# Fitting a minibinder to a GMP phosphodiesterase delta subunit domain

We begin with a 68-residue minibinder, built from strands and loops, that has no reliably predicted place on its target, a eukaryotic GMP phosphodiesterase delta subunit domain-containing protein. All the structures and binding effects we discuss are computed predictions, and none is measured at the bench.

Here is the target: MSTSTYPENITPEYVSQLTEATSTFLCPLSANVYGIEFVYFKVRDLESGMVLFEVQSEEDSVSEPPQDDSFRTVKYQLGPDFLKLKALGSTIDFLVGPREVRNFRMIERHYFRNVLLKSFDFNLDFCIPNTRNSWEVIYEIPELPADLEQLMIESPWETKSDSFYFVQNQLIMHNKAEYNYSDLS

And here is the starting binder: MRRRRLRVRINILYRDARGRRRQIPLEFEAEADEPTVVTFYYEDDDGDLYEVIVEYNGGIPIGPRRIR

In silico complex, binder last:
């Protein structure tokens, strides 16, 4: 009997059939055999140009990979006006190790409880080994019924996302997020 | 070995005491593999003073709390 295992053969097609956020991670941290390391993350509102978040790794630092799952789950405290935005531009810079990366693909699915709100599917055909790569993607925020939006605002942390990263259709990373759209003040 | 350090810039969106949409720009350093907790004090142009406690673990901090 296995006491700690991960599902085998998690594919883009498998995750695209899910009807709610997963309860656990679908791959171990060690699945990242390509040495992919995120070193810069920026999110901006495309309409106004306002930068909402910007995170940059300092170049003179070295870290070891996280040893537990807490650092691949994120909580976003957003206000209700966040749901009024039309589109976000996301910039991700990442380092790639010596192994060639082909068909680097991110599928990110957003749910409120058991309702799929939106599924995003981004692909980058090729990453040059041993380089810093930059990936820009556009998140179009779905227009939701007003009663659903209000329920999401009233239900902190019940809006959730899974981000699945694949190389040649093999799952290598899995990140989770939870969202709170209630008023901050 | 040194831990990986992150430079974080956040614009915190909030509504002030009059219901107006405002933002607080913050910048701080964090560690990639442990939580960072910092406290900021921000006075808006109406003279309202806010305490902003940031607990960064890949997310947005808990919003400002008006002090006076």

Each mutant makes one substitution in the best binder so far, our working design, and is compared with it.

## 1. P61→Q

We start in strand 5 with P61→Q, which scores above the starting design. The binder now takes a definite position, with Q61 against the target's K75. Proline lacks a backbone NH and often distorts strands, so glutamine may leave this one better shaped for pairing. We keep it.

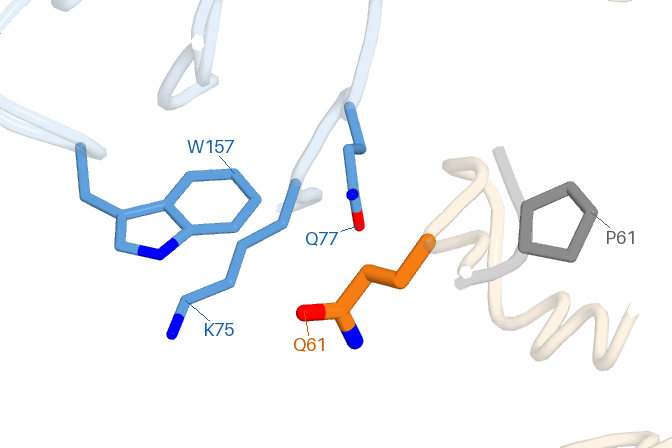
P61→Q near target K75, Q77 and W157, with the old side chain gray, the new one orange and target residues blue. These views use one predicted model apiece and draw its polar contacts as dashes; the description keeps to bonds found in a majority of the models.

## 2. G63→R

Two residues along, G63→R scores level with the working design. Neither glycine nor arginine holds a consistent contact with the target. Elsewhere, binder R9 settles against target E54, to no evident benefit, and glycine stays.

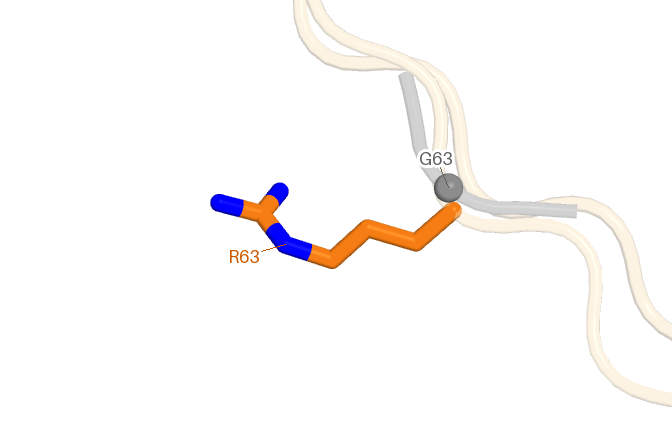
G63→R, with no target residue near enough to draw.

## 3. I12→V

In strand 1, I12→V scores above the working design and is carried forward. Both side chains only graze the target's L184, so the local contacts explain little. Binder Q61 does gain a contact with target W157; perhaps the smaller valine lets the binder seat itself differently.

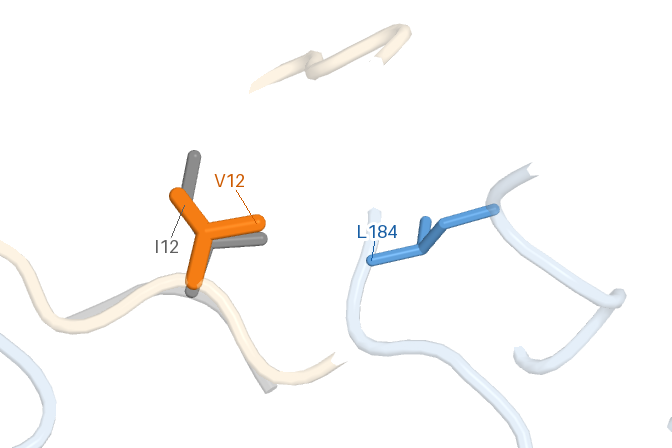
I12→V beside target L184.

## 4. P64→D

Back in strand 5, the mutant P64→D scores below the working design. Proline rests against target L184. Aspartate instead meets target S185 and hydrogen-bonds to it, backbone included, while binder I62 takes up contact with L184. The new bonds may not repay the cost of putting a charge beside a leucine, and we leave this substitution behind.

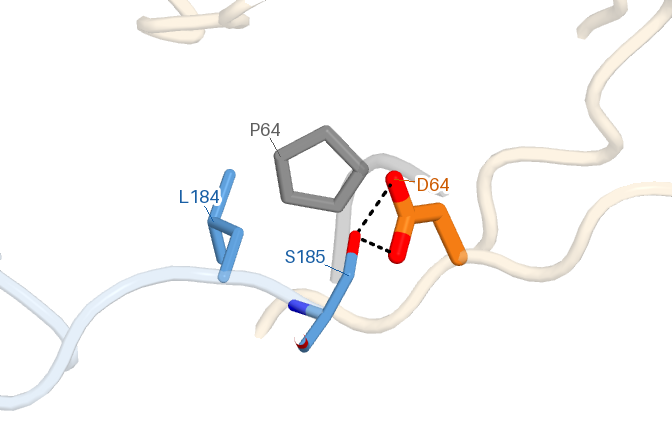
P64→D with target L184 and S185.

## 5. R7→F

With R7→F, in strand 1, the binder scores below the working design. Phenylalanine preserves the backbone hydrogen bond to target Q56 and still lies against target E58, but loses arginine's salt bridge to that glutamate. Binder R9 gains contact with target E54, and binder E29 no longer sits near the like charge of E58, yet these changes don't compensate. The salt bridge probably matters, and R7 stays.

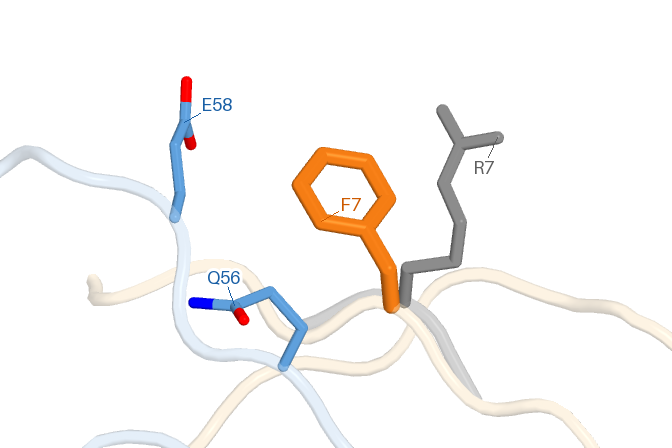
R7→F alongside target Q56 and E58.

## 6. G58→Q

The loop substitution G58→Q scores far below the working design. Glycine only brushes the target's V74 and Y76, but with glutamine the binder can no longer be placed reliably. This loop may need glycine's small size, or its unusual backbone angles, to lead into strand 5. We retain glycine.

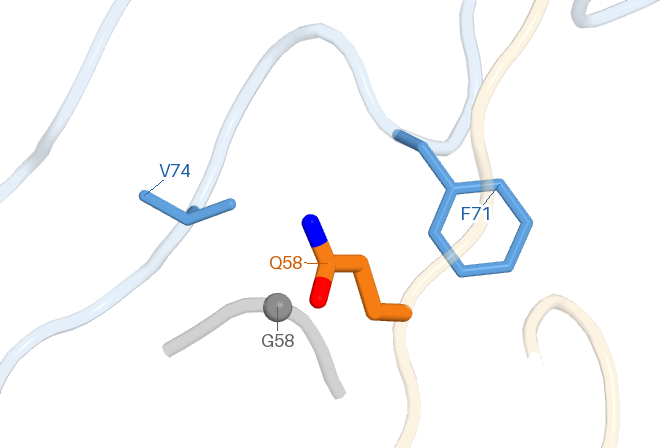
G58→Q laid onto the earlier design's pose, with target F71 and V74.

## 7. D33→I

In another loop, D33→I scores far below the working design and is dropped. Aspartate makes only glancing contact with target F71. You might expect a hydrophobic residue to suit that ring, but with isoleucine the predicted arrangement becomes uncertain altogether. So faint a contact doesn't explain so large a fall.

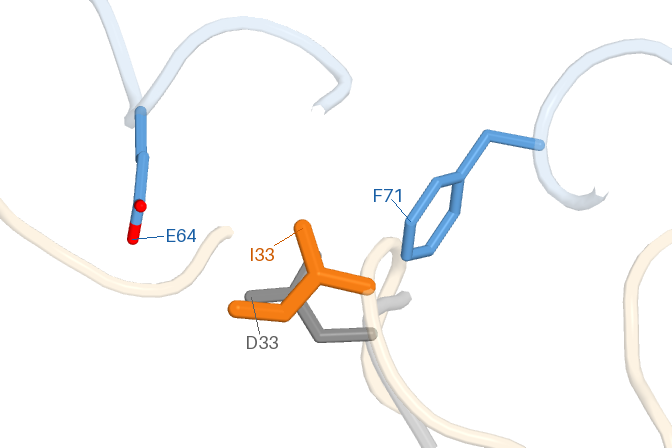
D33→I near target E64 and F71.

## 8. Y14→S

Y14→S, in strand 1, gives a mutant that scores below the working design. Tyrosine has no lasting target contact, and serine just reaches target D81. Meanwhile, binder R21 loses its contact with D81. The tyrosine, which we keep, may help by holding neighbouring side chains in place.

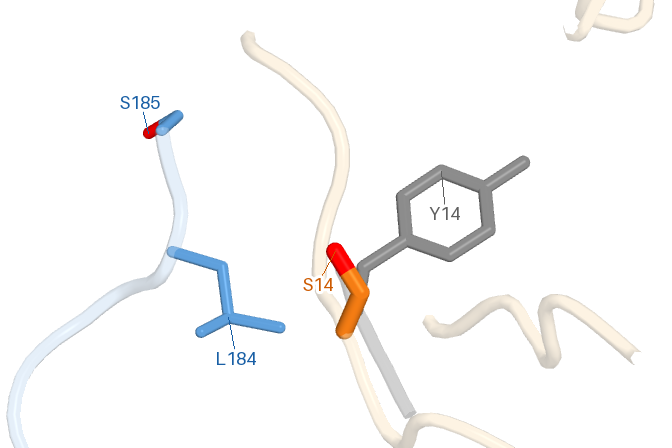
Y14→S with target L184 and S185.

## 9. R3→W

Near the binder's N terminus, R3→W scores below the working design. Arginine skims the target's E59 and V62, and tryptophan skims only V62. Possibly a loose attraction to the glutamate is lost, while the large ring finds nowhere to bury itself. Arginine remains.

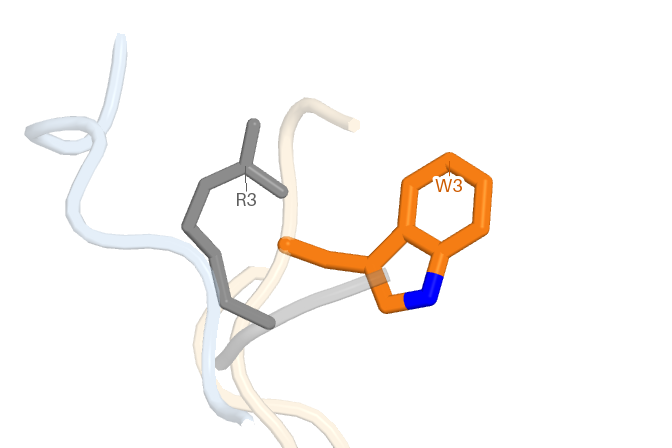
R3→W, with the old binder laid onto the new pose and no target residue close enough to draw.

## 10. D33→A

Returning to position 33, we find that D33→A scores below the working design. Alanine touches target F71 as lightly as aspartate does, so the contacts offer no explanation. We stay with aspartate.

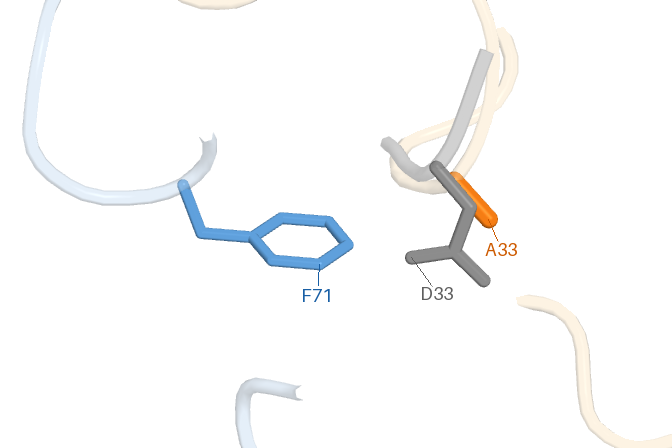
D33→A beside target F71.

## 11. P64→L

Now P64→L, in strand 5, scores far above the working design, and we adopt it. Like proline, leucine lies against target L184, but it also forms a backbone hydrogen bond with that residue. Binder I62 closes against L184 too.

Compare aspartate, which also freed the backbone NH and brought in I62, yet scored below proline. The likely advantage is that leucine combines backbone pairing with a hydrophobic side chain suited to L184.

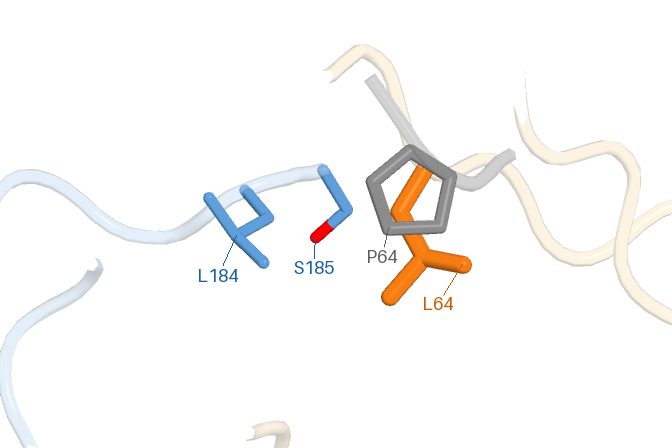
P64→L with target L184 and S185.

## 12. I60→W

On the same strand, I60→W scores above the working design. Isoleucine sits against target F53, its backbone hydrogen-bonded to target K75 and Q77. Tryptophan keeps all this, extends to target Y76 and L78, and adds a hydrogen bond to the Q77 backbone.

There is a cost, as binder Y56 loses contact with target V55, and binder Q61 with target K75. Broader coverage of this hydrophobic patch seems to outweigh it, and W60 joins the working design.

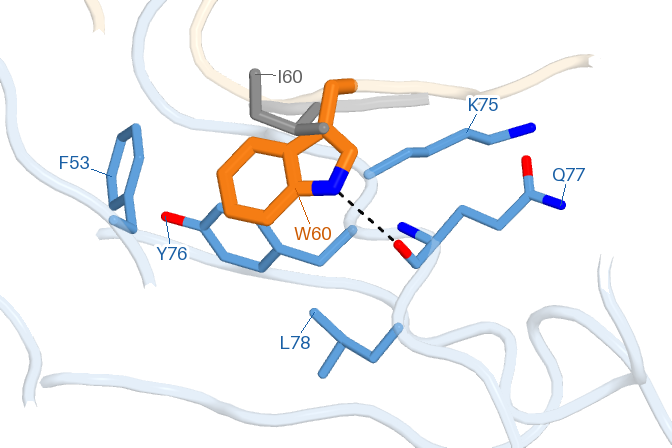
I60→W among target F53, K75, Y76, Q77 and L78.

## 13. A17→P

The mutant A17→P scores about the same as the working design. Neither residue engages the target steadily, and this loop apparently tolerates proline's stiffness without profiting from it. Alanine stays.

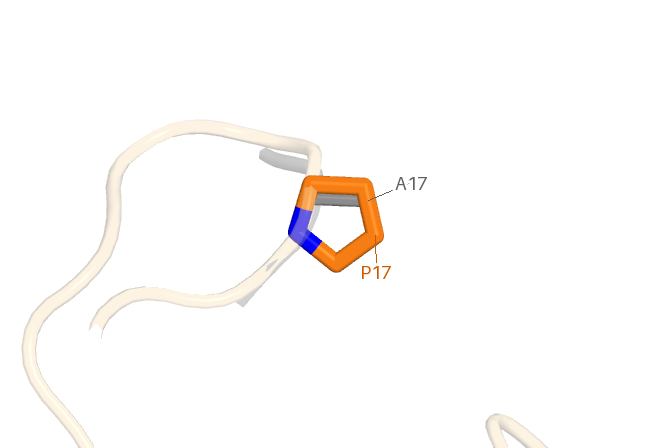
A17→P, with no target residue within drawing range.

## 14. R15→K

In strand 1, R15→K scores below the working design. Arginine lies against target D81 and forms a salt bridge with it, whereas lysine merely grazes target D183. A new contact between binder W60 and target Q77 doesn't make up the difference. Charge alone seems insufficient here, perhaps because the bridge needs arginine's reach and broad guanidinium group. We keep R15.

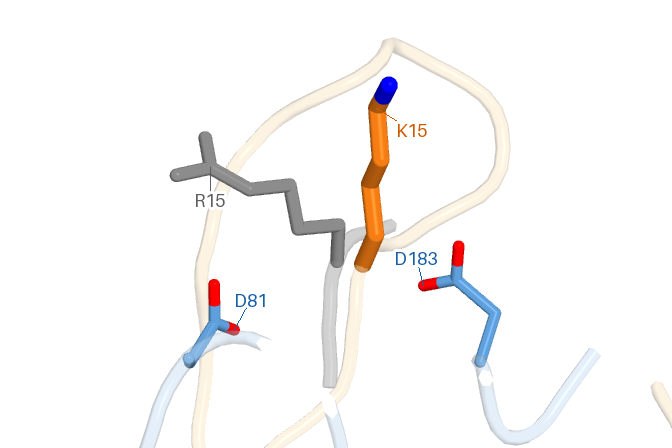
R15→K near target D81 and D183.

## 15. G63→R

G63→R comes up again, now with V12, W60 and L64 in place, and scores on a par with the working design. Once more, neither residue finds a steady partner on the target, so we don't adopt it.

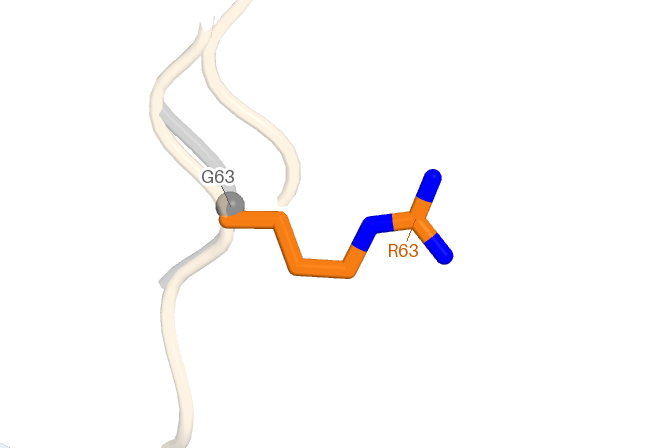
G63→R, without any target residue near enough to show.

## 16. D33→Y

With D33→Y, the binder scores roughly even with the working design. Where aspartate only brushes target F71, tyrosine rests against both F71 and target P66, and binder R4 gains a hydrogen bond to the backbone of target S61. These gains may offset whatever removing aspartate costs, as alanine and isoleucine could not. Aspartate stays.

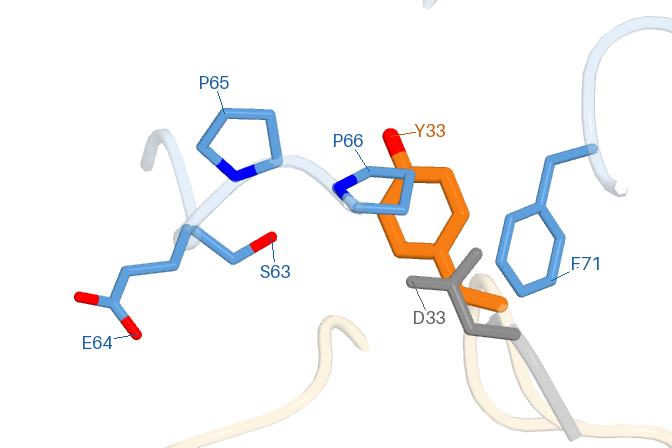
D33→Y with target S63, E64, P65, P66 and F71.

## What this target wants from a binder

The best design carries P61→Q, I12→V, P64→L and I60→W. It scores far above the start, with a confidently predicted interface.

Here is its sequence: MRRRRLRVRINVLYRDARGRRRQIPLEFEAEADEPTVVTFYYEDDDGDLYEVIVEYNGGWQIGLRRIR

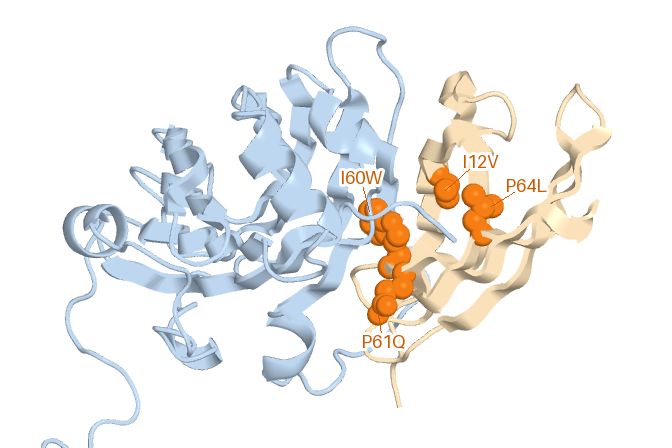
The final complex, with the target pale blue, the binder pale orange and side chains that differ from the start as orange spheres.

The predictions favor a binder that pairs backbone to backbone with the target along two strands. In strand 1, binder R5, R7, R9 and N11 pair with target E58, Q56, E54 and L52, while hydrophobic L6, V8 and I10 cover target V55 and F53. Arginines suit the surrounding acids: binder R4, R7, R9 and R15 bridge to target E37, E58, E54 and D81, respectively.

Strand 5 pairs with target K75 and Q77. Here the predictions favor a large aromatic at binder position 60 for target F53, Y76 and L78, glutamine over proline at 61 beside target W157, and hydrophobic residues at 62 and 64 against target L184. Back in strand 1, valine is preferred to isoleucine at 12, for reasons that are less clear.

They argue against proline at binder positions 61 and 64, aspartate at 64, isoleucine or alanine at 33, and giving up the arginine salt bridges at 7 and 15. They also favor keeping binder R3, Y14 and especially G58, since a residue that hardly meets the target can still matter to predicted binding.